# Shaping a nanobody against an ACB domain-containing protein

The starting design is a nanobody (VHH) that sits against a helical face of an ACB domain-containing protein from Ditrysia.

Target sequence: MSLDEQFSKVSTSVRNWKTTPSNDENLALYSLYKQATIGDVNIAEPSGMVENAKFKAWSGRKGISQDDAKKQYIDLAEKLAPKYA

Starting design: QVQLQESGGGLVQPGGSLRLSCAASGFTFSDYAMYWVRQAPEKGLEWVSTIGRYLGRTYYKDSVKGRFTVSRDNAKNTLYLQMNSLKPEDAAQYYCARQRRPLSRSIYRGQGTQVTVSS

Predicted structure:
């Protein structure tokens, strides 16, 4: 199974978790997902509190390749799964 | 038939070191995140450490950070736990583990290896 197929399967499973991760864990997953699917942050800094936190988390991933972000996402999701799956 | 065999446990004094090993067979070892878990008498199973399958990222329970190091050798299908500065509260049966299915709470584990810390 390719990296892209593995990433798609893992990210779909994360969306279906029965227990919600903490805000920090969700920001870590979110930022890696955005870096994996889009790459470096490509939007202007937003003014809303929640949207700004997401922006800052994604910006913190700048420079990580899309493939490395997929790998980091999978490793993080697999670490978190025993707690939330 | 997933098989996991832990070894390297024993009796050590407080402050001592042990290196645990886990021989894996029956699956493609490099395709899986691997875990160390432990169980002390009359206690539940406790997560100790995780090592990722892609970038080898390591994660530790707070009480063992800086003292324990998890590593893997994919060529030898072997997982390791280097335990330094051992404390009485680290005494437990130690198991290596793999998830039964992707992102599942269910695990495969071996028979375990006993770590005893006594003065």
């Amino acid at each position: 199974m390719s990296l892209d197929e593995q990433f798609s399967k893992v990210s779909t499973s994360v969306r279906n978790w029965k227990t919600t991760p903490s805000n920090d864990e969700n920001l870590a997953l979110y930022s890696l997902y955005k870096q994996a699917t889009i790459g470096d942050v490509n939007i202007a800094e937003p003014s809303g509190m929640v949207e700004n936190a997401k922006f800052k988390a994604w910006s913190g991933r700048k420079g990580i390749s899309q493939d490395d972000a997929k790998k980091q996402y999978i490793d993080l999701a697999e670490k978190l799964a025993p707690k939330y799956a | 038939q997933v098989q996991l065999q832990e070894s390297g446990g024993g009796l050590v004094q407080p402050g001592g070191s042990l290196r645990l090993s886990c021989a894996a067979s029956g699956f493609t070892f490099s395709d899986y995140a691997m875990y160390w878990v432990r169980q002390a008498p009359e206690k539940g199973l406790e997560w100790v450490s995780t090592i990722g399958r892609y970038l080898g990222r390591t994660y530790y329970k707070d009480s063992v950070k800086g003292r324990f190091t998890v590593s893997r050798d994919n060529a030898k299908n072997t997982l390791y736990l280097q335990m330094n500065s051992l404390k009485p509260e680290d005494a437990a049966q130690y198991y290596c583990a793999r998830q039964r299915r992707p992102l599942s709470r269910s695990i495969y584990r071996g028979q375990g290896t006993q770590v005893t810390v006594s003065s």

All structures and outcomes here are computed rather than measured, with each effect drawn from comparing predicted interfaces. Numbering is sequential along each chain and follows no antibody scheme.

The binder's CDR2 loop supplies much of the interface. The backbones of Arg53, Tyr54 and Leu55 hydrogen-bond to target Asp75, and the Arg53 side chain forms a salt bridge with target Glu78. In CDR3, Leu103 rests between target helices and Arg105 reaches toward the target's C-terminus. Tyr35 of CDR1 bonds to the backbone of target Glu78, while binder Trp47, Thr50 and Tyr59 lie against target Lys79.

Each candidate changes the binder and is compared with the parent sequence, the best design so far.

## Gly52Lys + Tyr54Gln + Arg105Phe

What happens when CDR2 gains a lysine and a glutamine, and CDR3 a phenylalanine?

Prediction: The combination is computed to be strongly unfavorable. In the parent sequence, Tyr54 rests against target Leu3, Lys71 and Ile74, and Arg105 bonds to the backbone of target Pro82 and Lys83. The changes remove both the ring and the guanidinium group involved. The candidate has no reliable pose, so any explanation is an inference from the old contacts.

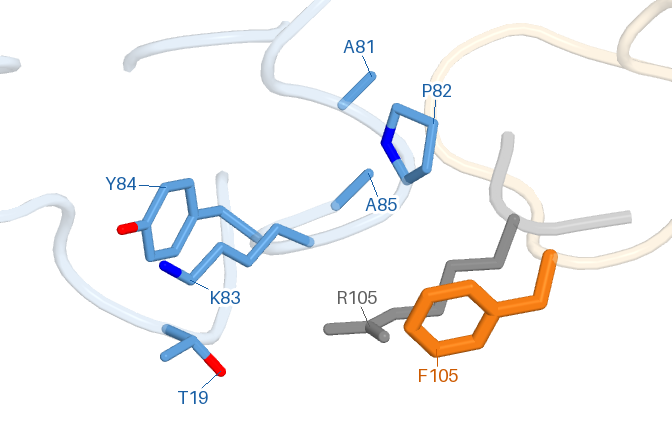
Arg105Phe, overlaid on the parent pose near target Pro82 and Lys83, with the old side chain gray, the new one orange and target residues blue. In every panel, a dashed line is a polar contact in that particular model; some don't hold up in repeat predictions, and the text doesn't count them.

## Ala33Leu + Leu55Gln + Arg105Trp

How does a polar residue at 55 fare alongside larger ones at 33 and 105?

Prediction: This candidate is computed to be strongly unfavorable, and its placement is uncertain. Leu55 lies against target Lys71 and Gln72, packing that glutamine may not reproduce. Leucine at 33 could crowd target Glu78, and tryptophan is unlikely to keep arginine's bonds to the target backbone.

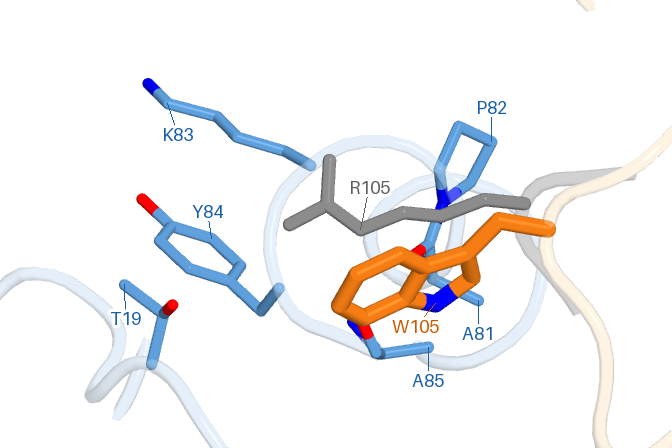
Arg105Trp, overlaid on the parent pose beside target Pro82, Lys83 and Tyr84.

## Gly56Tyr + Arg105Val

What follows from adding a ring in CDR2 and shortening a side chain in CDR3?

Prediction: The pair is computed to be highly unfavorable, leaving no dependable pose. Valine's side chain cannot hydrogen-bond to target Pro82 or Lys83. Gly56 only grazes target Asp75, and tyrosine might fit poorly there, but the effects cannot be separated.

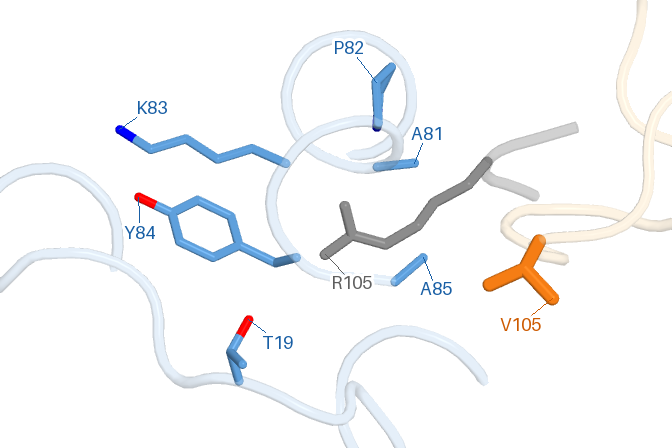
Arg105Val near target Thr19, Pro82 and Lys83.

## Tyr35Val + Arg53Lys + Leu55Arg

Does a smaller residue in CDR1, with more positive charge in CDR2, suit this surface?

Prediction: These changes are computed to be unfavorable. Valine lacks the hydroxyl that links Tyr35 to the backbone of target Glu78. The other changes alter side chains that meet target Gln6, Glu78, Lys71 and Gln72, although the new contacts remain unresolved.

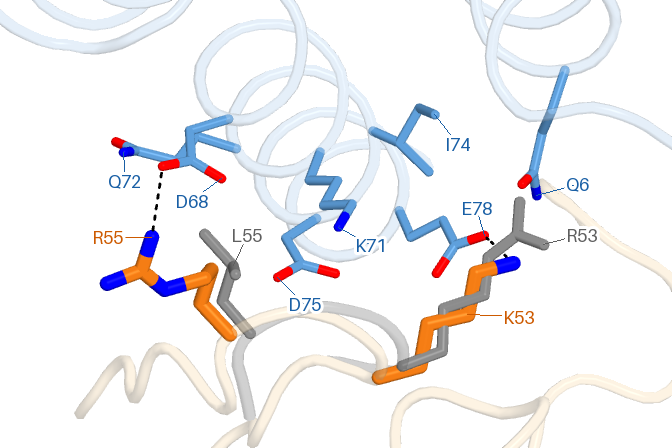
Arg53Lys + Leu55Arg among target Gln6, Lys71, Gln72, Asp75 and Glu78.

## Leu103Phe

What does an aromatic ring do in place of this CDR3 leucine?

Prediction: The change is computed to be unfavorable. Leu103 nestles among target Val10, Ser13, Ala77, Glu78 and Ala81. Phenylalanine is also hydrophobic but yields no trustworthy pose, suggesting that size or shape matters at this patch.

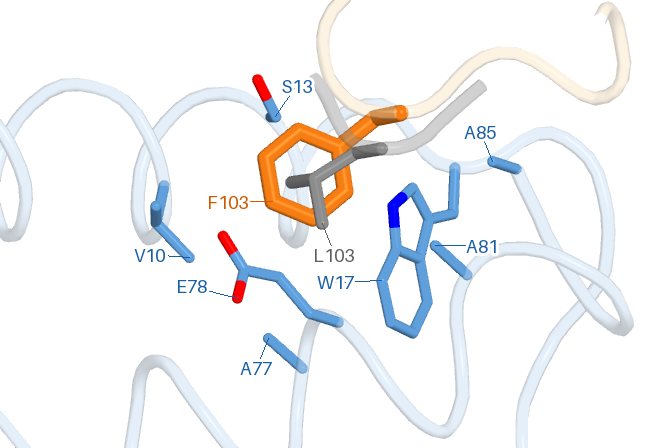
Leu103Phe beside target Val10, Ser13, Ala77 and Ala81.

## Pro102Tyr + Arg105Tyr

How does CDR3 respond to a pair of tyrosines?

Prediction: Together they are computed to be unfavorable, with no clear placement. Pro102 has no lasting target contact to lose, though it may shape the loop. Tyrosine at 105 may be unable to match arginine's bonds to the backbone of target Pro82 and Lys83.

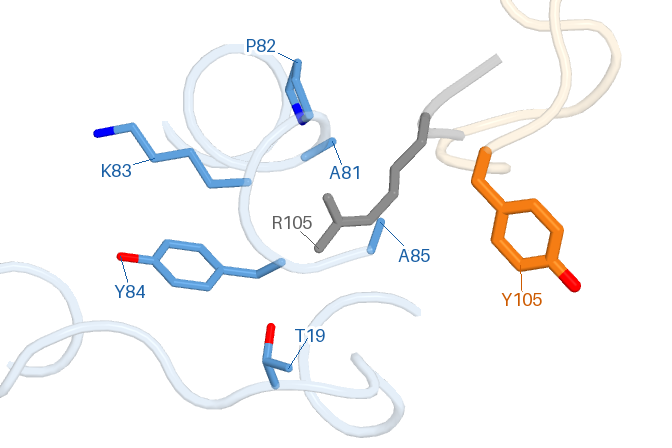
Arg105Tyr alongside target Pro82, Lys83 and Ala85.

## Arg57His

What is the effect of histidine at this CDR2 position?

Prediction: The change is computed to be roughly neutral and is not kept. Arg57's hydrogen bond to target Gln72 disappears, and histidine makes no persistent contact. Meanwhile, binder Ala33 settles against target Glu78 and binder Tyr54 against target Asp75. Either this packing compensates or the lost bond contributes little.

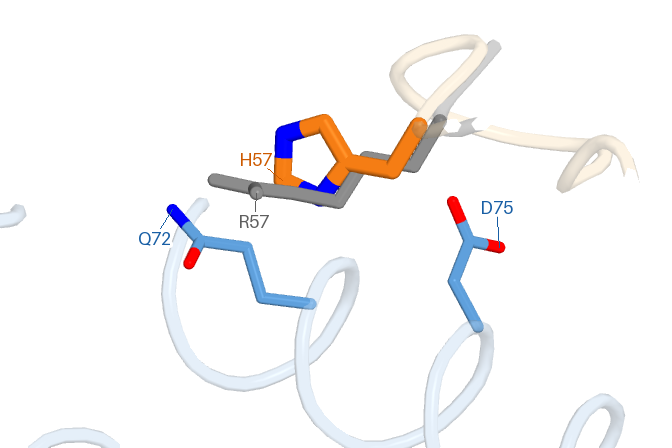
Arg57His with target Gln72 and Asp75.

## Ala33Asn + Arg105Ile

What comes of an amide in CDR1 and a branched hydrocarbon in CDR3?

Prediction: The result is computed to be strongly unfavorable, and no pose can be trusted. Isoleucine offers no side-chain hydrogen bonds to the target's C-terminal backbone. Asparagine may also be awkward where Ala33 just brushes target Glu78.

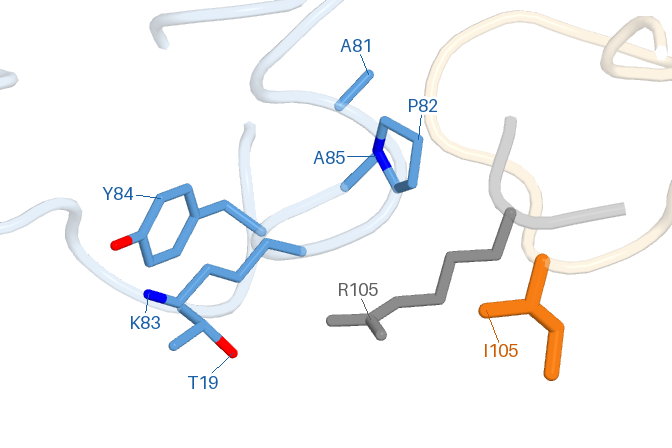
Arg105Ile, superimposed on the parent pose near target Pro82 and Lys83.

## Leu103Trp

How does tryptophan compare with leucine here in CDR3?

Prediction: It is computed to be strongly unfavorable. Its contacts are uncertain, but it fares worse than the smaller phenylalanine. That trend suggests limited room between target Val10, Ala77 and Ala81, where leucine fits.

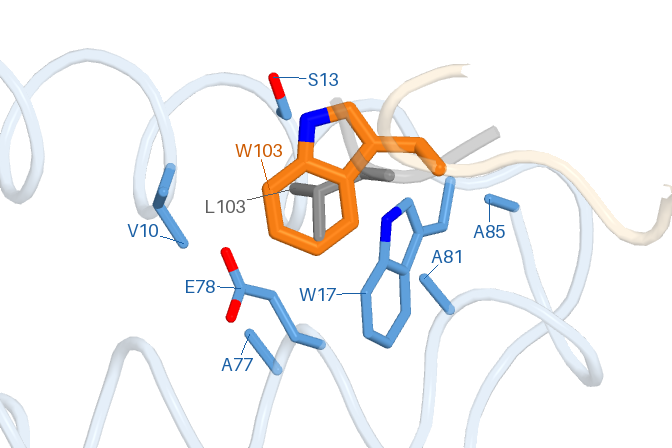
Leu103Trp near target Val10, Trp17, Ala77 and Ala81.

## Gly56Lys + Pro102Gln

What happens when long polar side chains replace a CDR2 glycine and a CDR3 proline?

Prediction: The pair is computed to be favorable, and both changes enter the parent sequence. Where proline has no stable contact, Gln102 hydrogen-bonds to target Gln6 and Glu78, as suits an amide that can both donate and accept. Lys56, like glycine, only skims target Asp75. The new bonds are a plausible explanation, though neither change is tested alone.

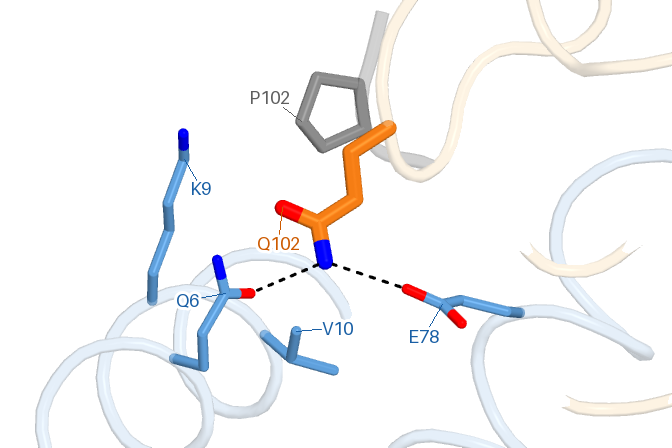
Pro102Gln with target Gln6, Lys9, Val10 and Glu78.

## Tyr54Trp

What does a larger aromatic side chain do in CDR2?

Prediction: This change is computed to be highly unfavorable. Tyr54 fits against target Leu3, Lys71 and Ile74 while its backbone bonds to target Asp75. Tryptophan gives no reliable pose, perhaps because its bulk displaces the loop and disturbs both kinds of contact.

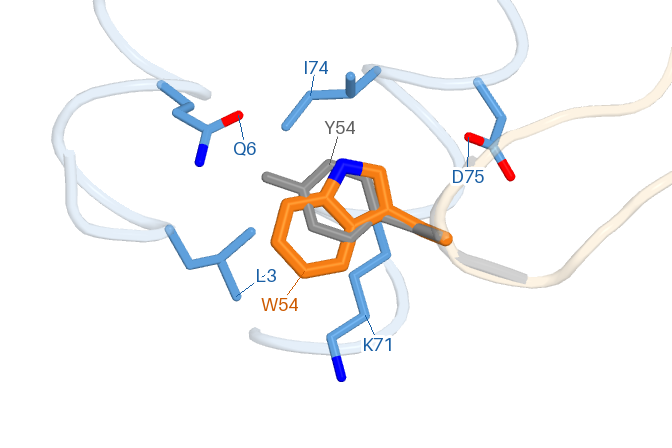
Tyr54Trp among target Leu3, Lys71, Ile74 and Asp75.

## Gly52Lys + Gln99Met + Gln102Phe

How does a more hydrophobic CDR3 combine with lysine at 52?

Prediction: The set is computed to be strongly unfavorable, with its pose unresolved. Phenylalanine cannot keep Gln102's side-chain bonds to target Gln6 and Glu78. Gly52 and Gln99 touch the target only lightly, but a lysine at 52 could crowd the loop near target Asp75.

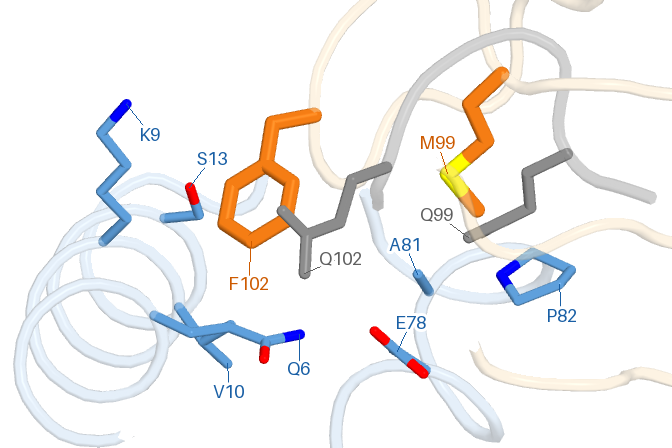
Gln99Met + Gln102Phe near target Gln6, Val10, Glu78 and Pro82.

## Arg53Pro + Leu55His + Lys56Leu

What results from reworking the middle of CDR2?

Prediction: This candidate is computed to be strongly unfavorable and cannot be placed with confidence. Arg53 bonds to target Gln6, pairs with target Glu78 and offers its backbone to target Asp75. Proline has neither the charge nor the backbone NH, which may explain the loss, although the neighboring changes could contribute.

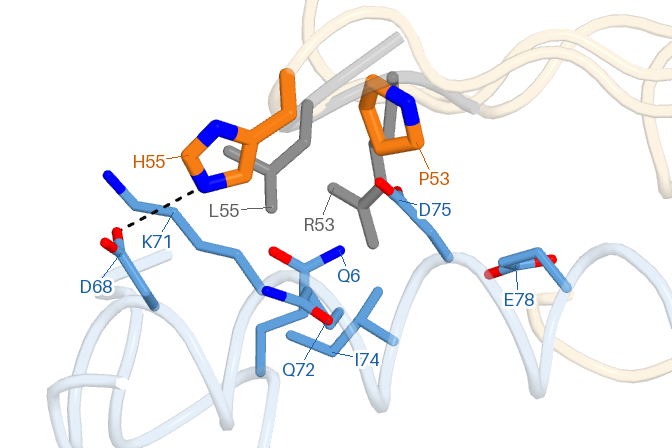
Arg53Pro + Leu55His beside target Gln6, Lys71, Asp75 and Glu78.

## Arg53Ser + Arg57Leu + Leu103Lys

What if positive charge leaves CDR2 and appears in CDR3?

Prediction: The shift is computed to be highly unfavorable, and no dependable pose emerges. Serine cannot form Arg53's salt bridge with target Glu78, nor leucine Arg57's hydrogen bond with target Gln72. Lys103 would also bring charge to the nonpolar patch around target Val10 and Ala77.

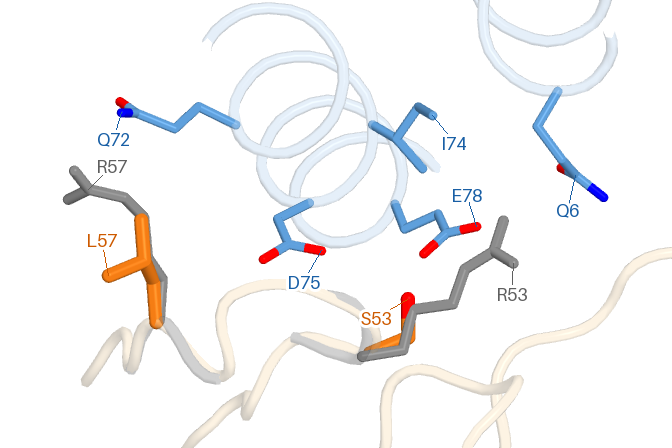
Arg53Ser + Arg57Leu, overlaid on the parent pose near target Gln6, Gln72, Asp75 and Glu78.

## Leu55Val + Gln99Arg + Gln102Tyr

How does a shorter residue at 55 work with bulkier ones in CDR3?

Prediction: The combination is computed to be strongly unfavorable, with uncertain contacts. Valine may fall short of Leu55's packing on target Lys71 and Gln72. Arginine and tyrosine could crowd the area around target Glu78, where Gln102 hydrogen-bonds in the parent sequence.

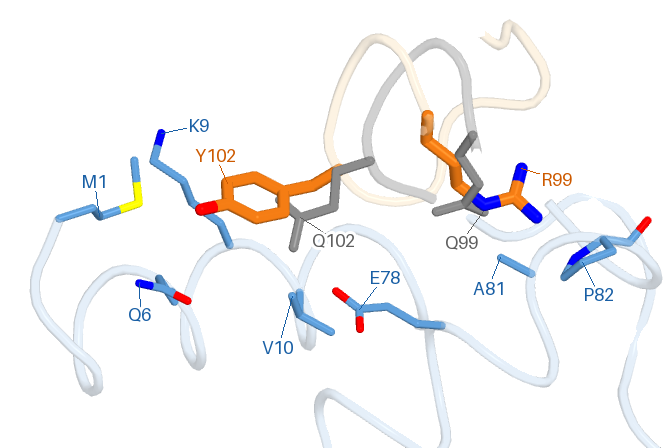
Gln99Arg + Gln102Tyr with target Gln6, Lys9, Glu78 and Pro82.

## Arg53Lys

What happens when one positive side chain replaces another in CDR2?

Prediction: The swap is computed to be unfavorable. Lysine keeps the hydrogen bonds to target Gln6 and Asp75 and the salt bridge with target Glu78, against which it also packs. Binder Tyr54 even gains a bond to target Gln6, and binder Arg105 one to the backbone of target Pro82. The contacts do not explain this outcome.

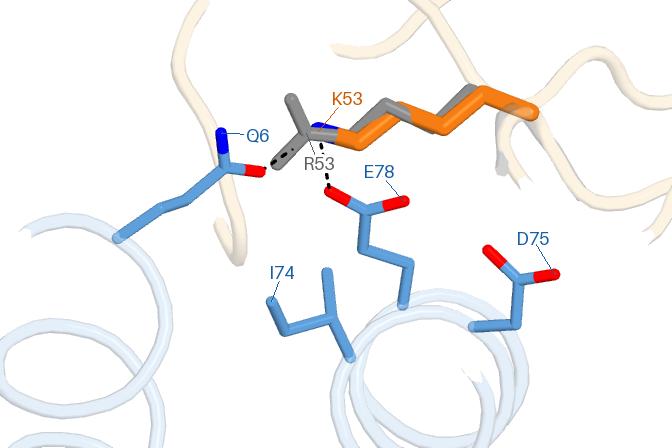
Arg53Lys among target Gln6, Ile74, Asp75 and Glu78.

## Ala33Arg + Tyr35Asn + Tyr54His

How does arginine at 33 fare when tyrosines in CDR1 and CDR2 give way to smaller residues?

Prediction: These changes are computed to be strongly unfavorable, leaving the placement in doubt. Asparagine is probably too short to reproduce Tyr35's bond to the backbone of target Glu78 and its packing on target Pro82. Histidine may cover target Leu3 and Ile74 less well, and arginine may lack room.

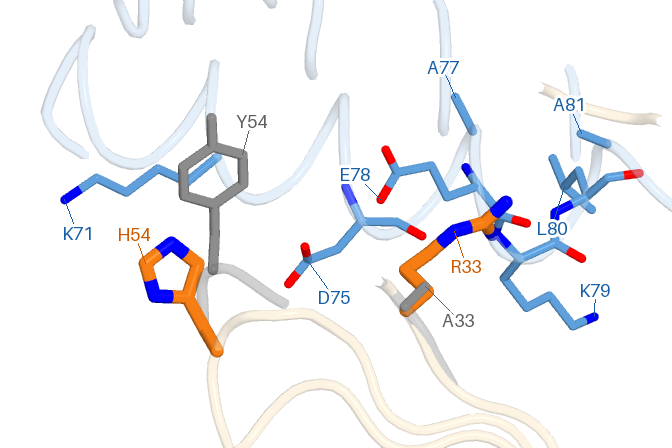
Ala33Arg + Tyr54His, superimposed on the parent pose by target Lys71, Asp75, Glu78 and Lys79.

## Gln99Leu

What does leucine do in place of this CDR3 amide?

Prediction: The change is computed to be favorable and joins the parent sequence. Both side chains make only glancing contact with target Glu78, Ala81 and Pro82, while elsewhere binder Tyr54 gains packing on target Asp75. Leucine may better suit the nonpolar alanine and proline nearby, but the contacts offer limited evidence.

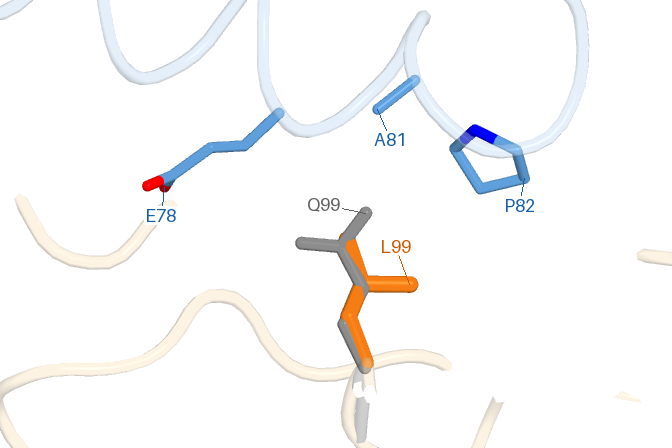
Gln99Leu beside target Glu78, Ala81 and Pro82.

## Lys56Gly + Arg57Thr + Gln102Pro

What happens when positions 56 and 102 revert and threonine takes position 57?

Prediction: The set is computed to be favorable and is carried forward. In the current parent sequence, Arg57 only brushes target Asp75. Thr57 packs against it and hydrogen-bonds to it, a good match for a short side chain with a hydroxyl. Binder Tyr59 also gains a bond to the backbone of target Leu76.

There are losses too. By this stage Lys56 forms a salt bridge with target Asp68, lies against target Lys71 and Gln72, and bonds through its backbone to target Asp75. These contacts go, as do Gln102's bonds to target Gln6 and Glu78 and binder Tyr54's packing on target Asp75. Threonine's contacts may outweigh them, or glycine and proline may favor better loop shapes.

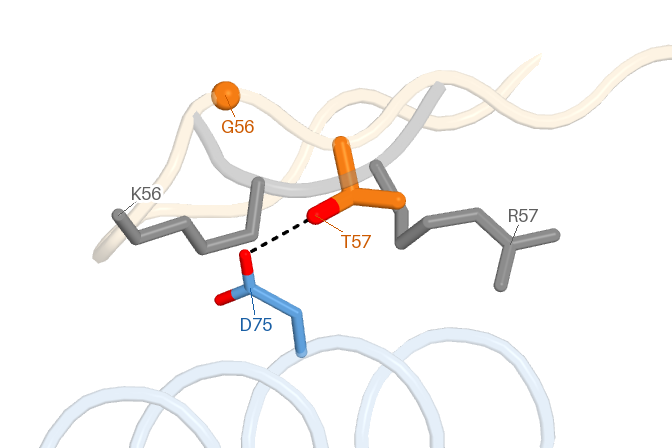
Lys56Gly + Arg57Thr at target Asp75, with the previous binder overlaid on the new pose.

## The final design

The best design overall is the last candidate: QVQLQESGGGLVQPGGSLRLSCAASGFTFSDYAMYWVRQAPEKGLEWVSTIGRYLGTTYYKDSVKGRFTVSRDNAKNTLYLQMNSLKPEDAAQYYCARLRRPLSRSIYRGQGTQVTVSS

It differs from the start only by Arg57Thr + Gln99Leu, yet is computed to be far more favorable. Its interface is predicted with confidence, and binder Leu99 now packs against target Pro82.

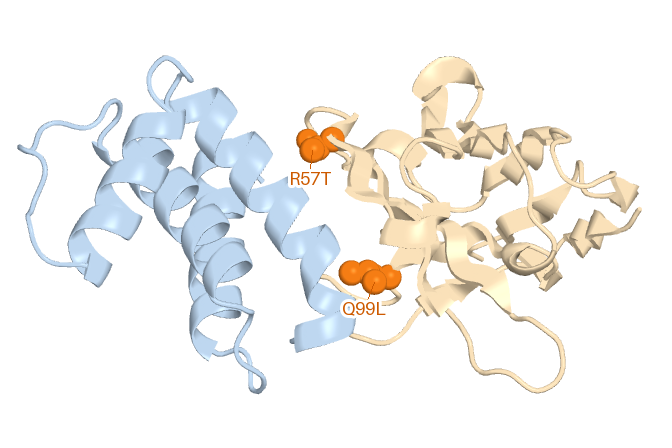
The final complex, with the target pale blue, the binder pale orange and the side chains of Arg57Thr + Gln99Leu as orange spheres.

## What this target wants from a binder

The predictions favor a CDR2 that presents the backbone of positions 53 to 55 to target Asp75. Arginine is preferred to lysine at 53, facing target Gln6 and Glu78, and tyrosine to tryptophan at 54. The best design adds packing from Leu55 and a hydrogen bond from Thr57, with glycines at 52 and 56.

In CDR3, they favor leucine at 99, beside target Pro82, and at 103, against target Val10, Ala77 and Ala81. Binder Tyr35, Tyr59 and Arg105 supply hydrogen bonds to the target backbone, while binder Trp47 and Thr50 lie against target Lys79.

The clearest things to avoid are aromatic rings at 103, tryptophan at 54 and lysine at 53. Every candidate replacing binder Ala33, Tyr35, Gly52, Leu55 or Arg105 is also computed to be unfavorable, but always alongside other changes, so the case for keeping each is less certain.